# Designing a minibinder for a Hyphomicrobiales multi-ubiquitin domain-containing protein

The binder covered a stretch of β-strands and adjoining loops on a multi-ubiquitin domain-containing protein from Hyphomicrobiales. On this surface, exposed valine, leucine and isoleucine side chains lay among polar and charged residues. The binder was a 63-residue minibinder with two helices.

Target sequence: MSNNEDKDHPGGGRGLGGNPGQGGEHGGGDDHGGGPDKTVNLFVNEKPVTVPDKKQTGLSIKQAAIAQHVPIQLDFVLSIERGGGKTELIGDDQKITVHDGDRFLAIPNDDNS

Starting binder sequence: SPDGPNSPEYLARIYSKFLKKMGVWLKDGKKTGSMPDKEYKLALKIYKKAKKKYKKLLKAIAS

The two are predicted to dock like this:
């Protein structure tokens, strides 16, 4: 997955798909824990997860989810839900800017049954 | 119950969402021709493995 940059990917979810402008709107405004940094409230597997800032990686999102009791492991495959009913894979070292309301799915990557 | 953090029903719902959305992405990416073949093959491999595990989860729920 060498294409983790902000390239002209057709299904990349950046700039394509019209107006994704979603996620930027913080929903509740009751951010009593948000004092020290500009935290971002996102979702992993439908569970709320808070990260300390906008600049994350696939690995750091999974680490935060695990710390906040989402039942995943670090070797899970992470994807972000994009507009149009699609998802995009996010590599562990792939840098991603996250916004409030972003939704991620993490599933086991191992098929060695 | 069905929405417990470790339940097979919860995992199955997550797999179902992933498979649906990944399937759309793979279909669109192939048709537009902008997805390199290596990336498509990797994503398809992940999709097929996830589908296999999803079927196992469904069997566990139905038992």
């Amino acid at each position: 997955m060498s294409n983790n940059e902000d390239k002209d990917h057709p299904g990349g979810g950046r700039g394509l798909g019209g107006n994704p402008g979603q996620g930027g709107e913080h929903g509740g405004g009751d951010d009593h824990g948000g004092g020290p940094d500009k935290t971002v409230n996102l979702f992993v597997n439908e569970k709320p997860v808070t990260v300390p800032d906008k600049k994350q990686t696939g690995l750091s999102i999974k680490q935060a989810a695990i710390a906040q009791h989402v039942p995943i492991q670090l070797d899970f495959v992470l994807s972000i839900e994009r507009g149009g009913g699609k998802t995009e894979l996010i590599g562990d070292d792939q840098k991603i800017t996250v916004h409030d309301g972003d939704r991620f799915l993490a599933i086991p990557n191992d098929d060695n049954s | 119950s069905p929405d417990g953090p470790n339940s097979p029903e919860y995992l199955a719902r997550i797999y179902s969402k992933f498979l649906k959305k990944m399937g759309v992405w793979l279909k669109d990416g192939k048709k537009t021709g902008s997805m390199p073949d290596k990336e498509y093959k990797l994503a398809l491999k992940i999709y097929k493995k996830a589908k296999k595990k999803y079927k196992k989860l469904l069997k566990a729920i139905a038992s």

All structures, and the direction of every change in binding, came from computation and were not checked by measurement. Each trial was compared with the working design, the best sequence up to that point. All substitutions were in the binder.

## Trial 1: K49E

K49E, in helix 2, was predicted to bind worse and was dropped. The lysine had formed a salt bridge with target D111, whereas the glutamate lay against the like-charged target D110. Binder P5 also lost touch with target P71. Exchanging attraction for repulsion beside this acidic loop probably accounted for the decline.

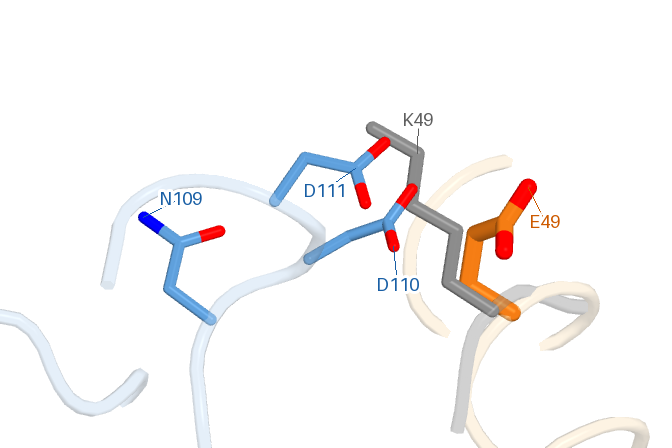
K49E is shown with the old side chain in gray, the new one in orange, and target N109, D110 and D111 in blue. In every panel, a dashed line is a polar contact in that particular model; only those that persist from model to model count as bonds in the text.

## Trial 2: D3E

For D3E, in the N-terminal loop, the predicted effect was positive, and the substitution entered the working design. The aspartate had only grazed target K47, and the glutamate, one methylene longer with the same charge, made no lasting contact. The contacts did not explain the gain.

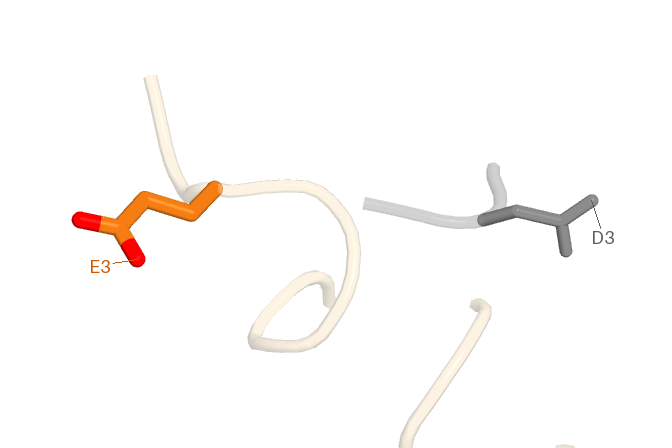
D3E is shown with the old binder laid onto the new pose and no target residue near enough to draw.

## Trial 3: K21A+K45E

K21A+K45E, with one substitution in each helix, ranked worse and was not kept. Binder K21 had stretched along target E81, G85, K86 and T87, forming a salt bridge to E81 and a backbone hydrogen bond to T87. Alanine reached only T87. Binder M22 also lost target T87, and binder V24 and W25 lost target K86, although binder F18 gained target L105.

Neither residue at binder position 45 engaged the target steadily. The thinner contact along helix 1 made K21A the likelier cause, but neither substitution was tested alone.

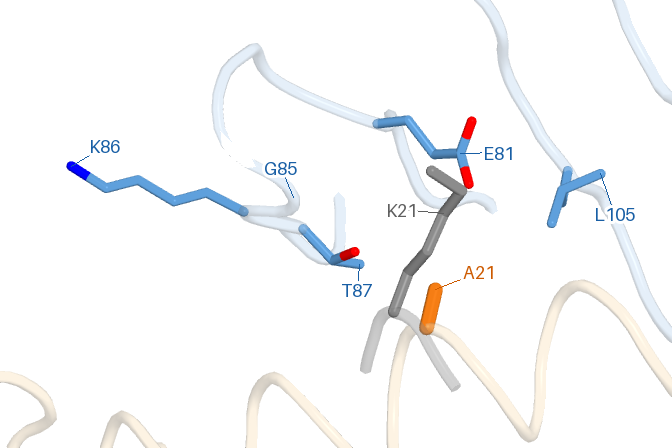
K21A is shown beside target E81, G85, K86, T87 and L105.

## Trial 4: K17R

K17R, in helix 1, underperformed by a wide margin in silico, so lysine stayed. It had paired with target E46 while resting on target L105. Arginine kept L105 but moved its salt bridge to target E81 and came close to the positive target R103. New contacts from binder F18 to target L105 and binder V24 to target G85 did not compensate. The larger guanidinium group seemed to put the same charge in a less favorable place.

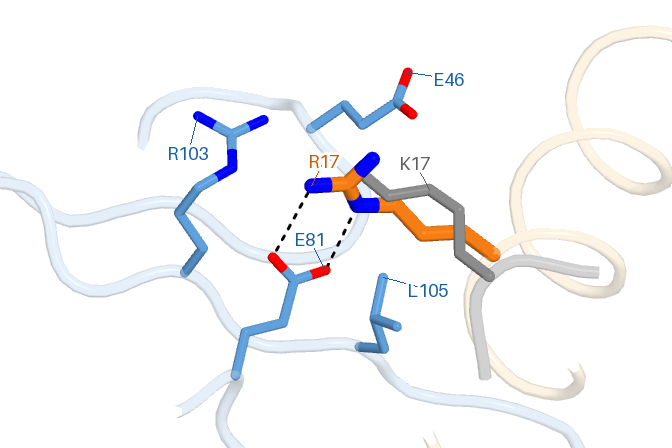
K17R is shown among target E46, E81, R103 and L105.

## Trial 5: F18L

F18L, midway along helix 1, was expected to hurt binding greatly and was rejected. The phenylalanine had sat against target L89 and I107, on the hydrophobic part of the strands. The variant could not be placed reliably on the target, leaving its contacts unknown. Leucine is also hydrophobic, so the reach and flat face of the ring were plausibly what this patch needed.

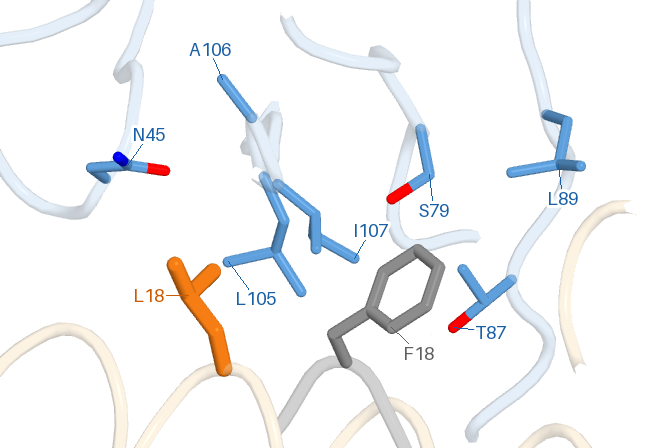
F18L is shown with nearby target residues including T87, L89, L105 and I107.

## Trial 6: K20M

The predicted effect of K20M, in helix 1, was negative, and the working design was unchanged. The lysine had made only glancing contact with target G85, and methionine found no regular partner. The substitution removed a positive charge, but the contacts offered no clear reason for the loss.

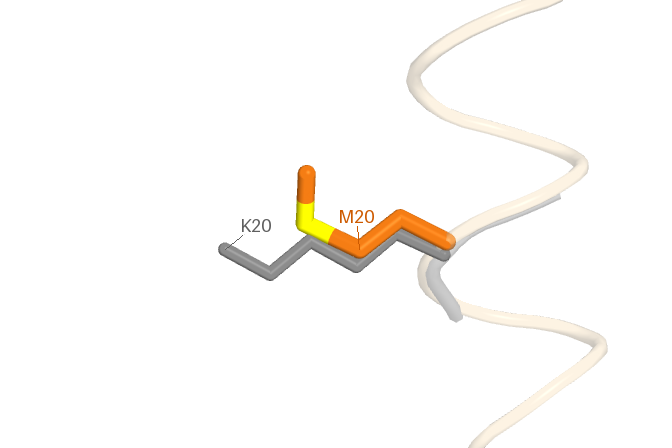
K20M is shown with no target residue within drawing distance.

## Trial 7: Y10F

Y10F, early in helix 1, outperformed the working design in silico and was carried forward alongside D3E. Tyrosine had made a hydrogen bond to the backbone of target N45. Phenylalanine instead leaned against target N45 and K47, and binder V24 gained contact with target G85. A hydroxyl must shed water to bond at an interface, so close packing of the plain ring may have been the better trade.

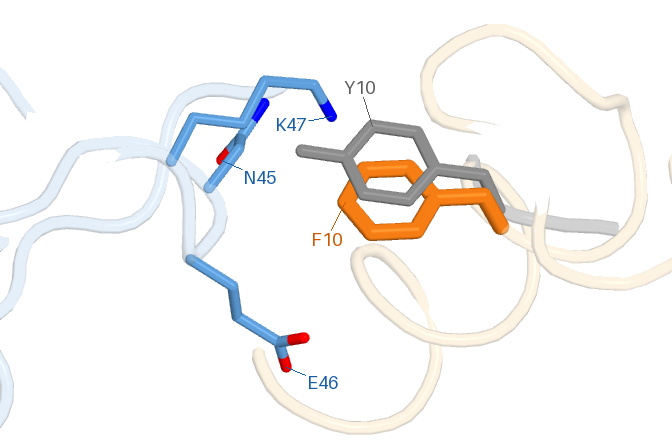
Y10F is shown near target N45, E46 and K47, with the old binder laid onto the new pose.

## Trial 8: K17R

K17R, now tried with binder F10 present, ranked worse and was again discarded. Arginine bridged to both target E46 and E81 this time, but it gave up the lysine's contact with target L105 and still approached target R103. Loss of the E46 bridge therefore could not explain both arginine results. They shared a bulky cation reaching toward E81 and R103, which may have been the poor fit.

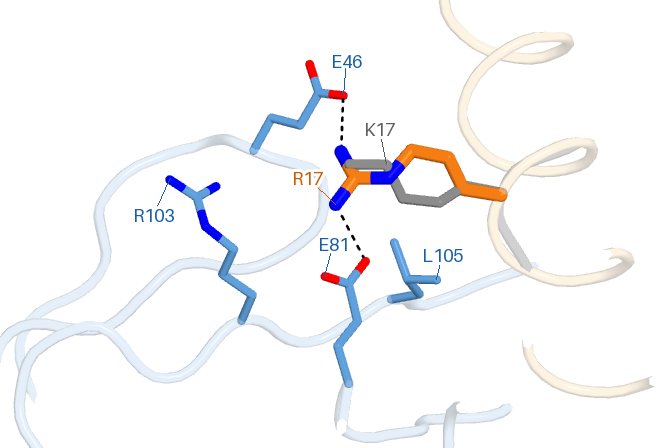
K17R is shown with target E46, E81, R103 and L105.

## Trial 9: A43L

With A43L, in helix 2, the design was predicted to bind far worse, and alanine was retained. Its methyl group had just brushed target L89. The leucine variant gave no trustworthy model of the complex. There may have been too little room for a larger side chain, either against the target or between the binder's helices.

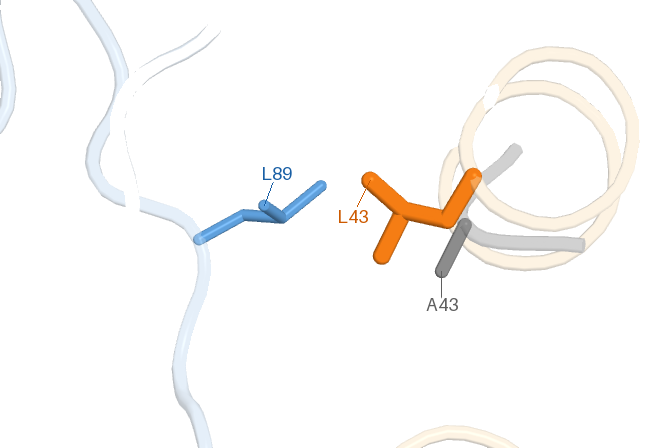
A43L is shown next to target L89.

## Trial 10: I14Q+K53R

I14Q+K53R ranked far worse and was set aside. In helix 1, binder I14 had nestled against target N45 and E46, while in helix 2, binder K53 had formed a salt bridge with target D110. No dependable pose emerged for the variant. A polar amide could have spoiled the isoleucine's packing, or arginine could have suited the acidic loop poorly, and the trial did not separate these possibilities.

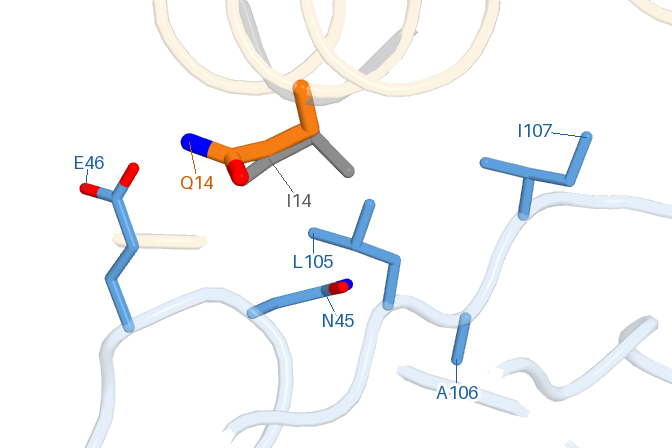
I14Q is shown near target N45, E46, L105, A106 and I107, with the variant laid onto the earlier design's pose.

## Trial 11: D28Y+A43S

The predicted effect of D28Y+A43S, in helices 1 and 2 respectively, was neutral, and neither was adopted. Tyrosine gave up the aspartate's salt bridge to target K86, while serine skimmed target L89 much as alanine had.

Binder F18 gained target S79, binder K49 gained target D110, and binder W25 formed a hydrogen bond to the backbone of target T87. Binder K21 lost its own backbone bond to T87 and its contacts with target G85 and K86. These gains and losses may have cancelled, and the result was consistent with position 43 accepting a small residue.

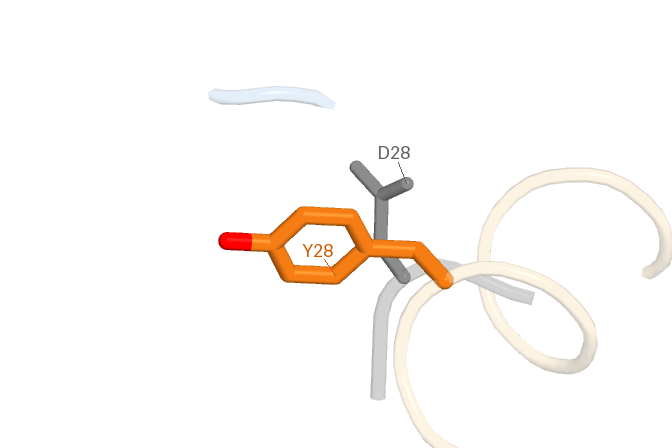
D28Y is shown with the old binder laid onto the new pose and no target residue close enough to include.

## Trial 12: D28E

D28E, late in helix 1, ranked about the same and was not taken up here. Like aspartate, glutamate touched target K86 and formed a salt bridge with it. The flexible lysine apparently accommodated either length of acid.

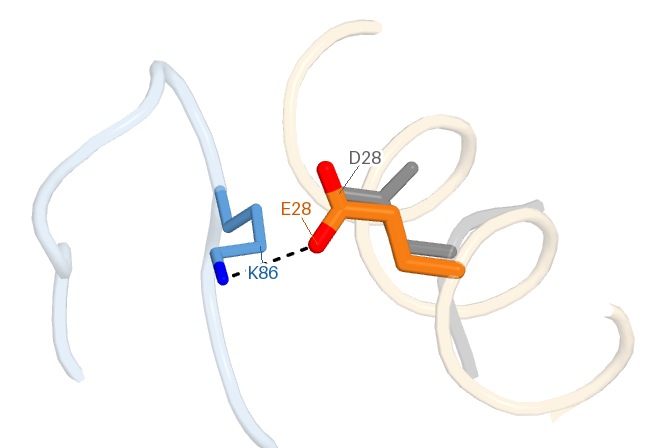
D28E is shown beside target K86.

## Trial 13: E39N

E39N, in helix 2, was expected neither to help nor to hurt, so glutamate remained. Neither side chain held a persistent contact with the target, which probably explained why removing the charge mattered little.

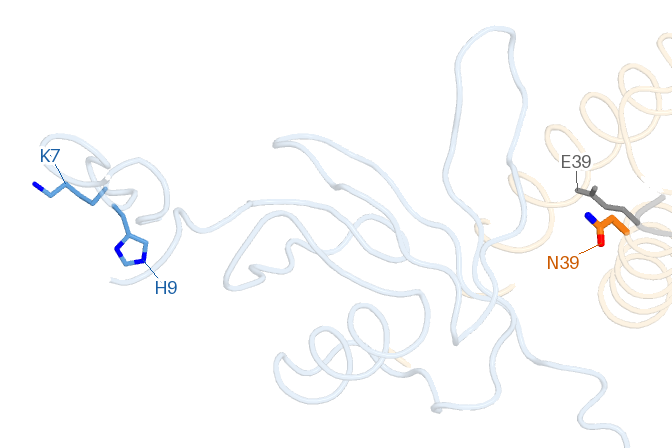
E39N is shown with target K7 and H9.

## Trial 14: F10P+K17Y

F10P+K17Y, both in helix 1, had a strongly negative predicted effect and was rejected. Binder F10 had covered target N45 and K47, and binder K17 had engaged target E46 and L105. The variant's placement was too uncertain to assign new contacts. Proline can disrupt a helix and tyrosine cannot replace lysine in a salt bridge, so either or both could have been responsible.

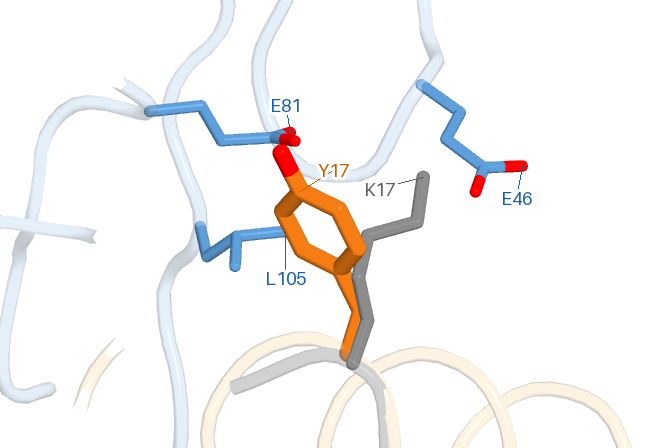
K17Y is shown near target E46, E81 and L105, with the variant laid onto the earlier design's pose.

## Trial 15: W25I+L42T

W25I+L42T underperformed heavily in silico and was dropped. The tryptophan in helix 1 had spanned target K86, T87, E88 and L89, whereas isoleucine reached only K86 and T87. The pose shifted, with binder K21 losing target G85, K86 and its backbone bond to T87, and binder K49 gaining target D110.

Binder position 42, in helix 2, had no stable target contact before or after, but a polar, β-branched threonine might have unsettled the binder's own fold. The loss could not be assigned to either substitution.

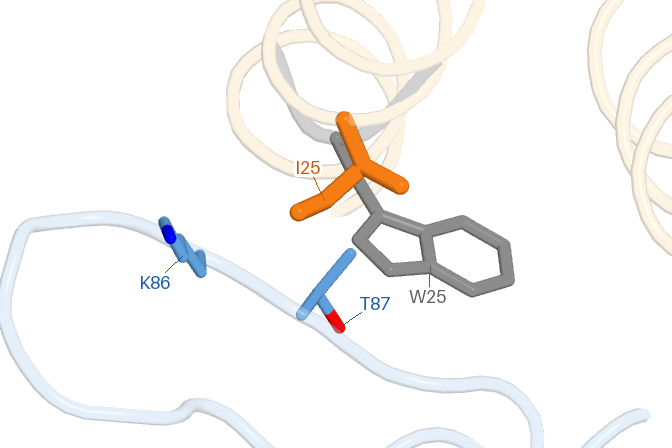
W25I is shown against target K86 and T87, with the old binder laid onto the new pose.

## Trial 16: W25T+D28E

W25T+D28E, both late in helix 1, was predicted to bind better, and the pair joined the working design. Threonine gave up the tryptophan's broad coverage but still touched target K86 and made a hydrogen bond to the backbone of target T87. Binder K21 lost its backbone bond to T87, and binder position 28 no longer held target K86.

D28E alone had been neutral in the same design, which pointed to W25T, by itself or in combination. A compact hydroxyl-bearing side chain may have suited the exposed strand backbone. The hydrogen bond was probably only part of the reason, since tryptophan had made one in trial 11 without a net gain.

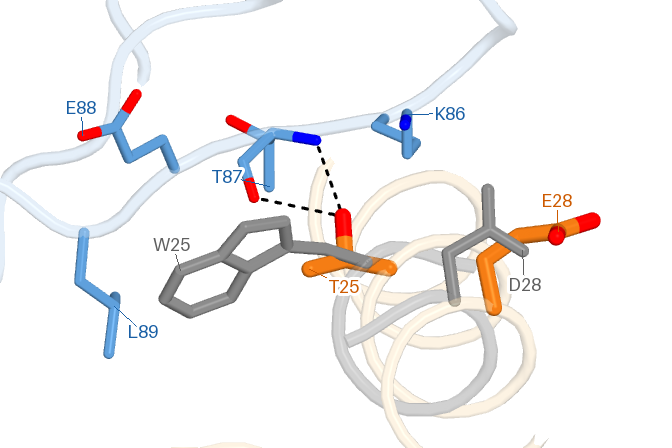
W25T+D28E is shown with target K86, T87, E88 and L89.

## Trial 17: F10Q+A43F

F10Q+A43F, spanning both helices, was expected to hurt binding severely and was not kept. Glutamine lost the ring's contacts with target N45 and K47. The new phenylalanine pressed against target L89, while binder F18 lost target T87. The result echoed A43L and suggested crowding at position 43, although losing the ring at position 10 could also have caused it.

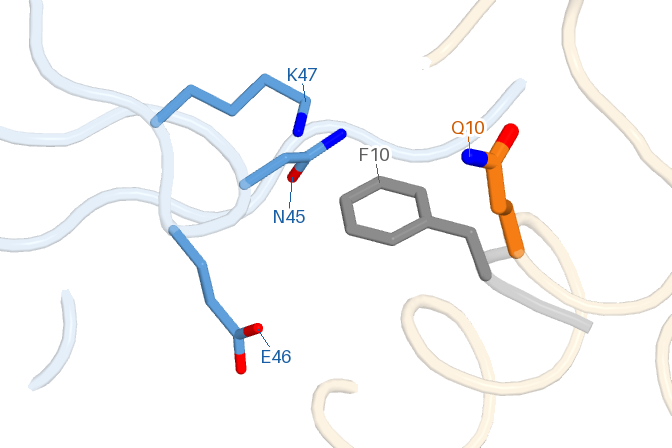
F10Q is shown near target N45, E46 and K47.

## Trial 18: N6K

N6K, in the N-terminal loop, ranked level with the working design and was not adopted. Asparagine had rested on target P71, while lysine found no consistent partner. Binder F10 lost target K47, and the salt bridges from binder K21 to target E81 and binder K53 to target D110 disappeared. These losses left the unchanged ranking unexplained.

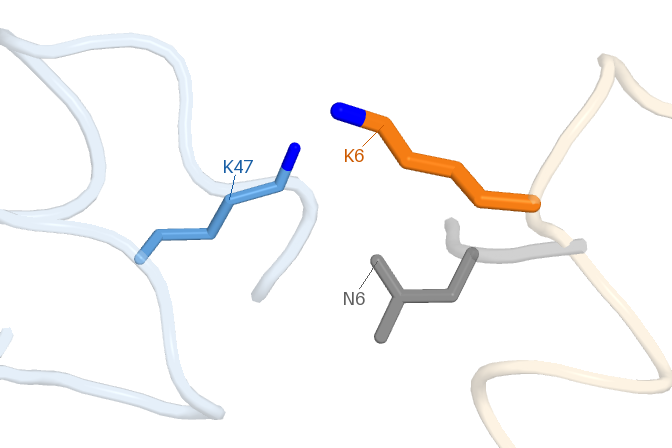
N6K is shown with target K47, with the old binder laid onto the new pose.

## Final design: D3E+Y10F+W25T+D28E

The best design overall came from trial 16. It ranked far better than the start, and its interface was predicted with confidence.

Final binder sequence: SPEGPNSPEFLARIYSKFLKKMGVTLKEGKKTGSMPDKEYKLALKIYKKAKKKYKKLLKAIAS

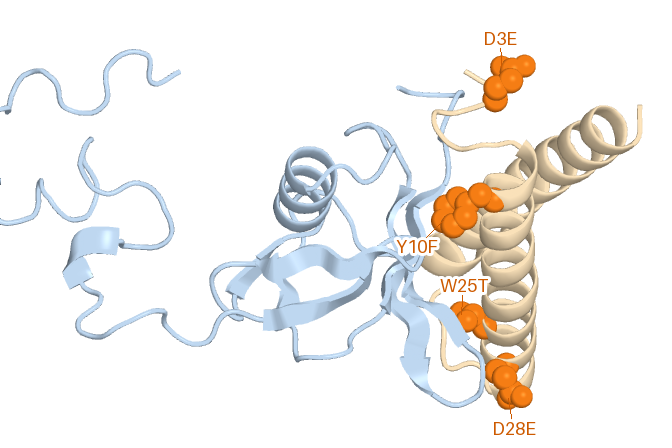
The whole final complex is shown with the target in pale blue, the binder in pale orange, and the side chains changed by D3E+Y10F+W25T+D28E as orange spheres.

## What the predictions favored against this target

Helix 1 carried most of the modelled interface. The predictions favored phenylalanine at binder position 18, over target L89 and I107, and at position 10, against target N45 and K47. Binder I14, Y15, M22, V24 and I46 supplied further packing, though none was varied alone. Threonine was preferred at binder position 25, beside the backbone of target T87, with E28 present. Glutamate was preferred at binder position 3 for no evident structural reason.

The target's acidic residues were met by positive side chains. Lysine was favored at binder position 17, which joined binder R13 at target E46, at position 49 near target D111, and probably at position 21 near target E81. Binder K45 and K53 also paired with the target's D110–D111 loop in the final model.

The predictions argued against arginine at binder position 17, leucine at 18, methionine at 20, bulk at 43 and an acid at 49. Binder positions 6, 28 and 39 tolerated the substitutions tried and appeared to be the safest places to vary.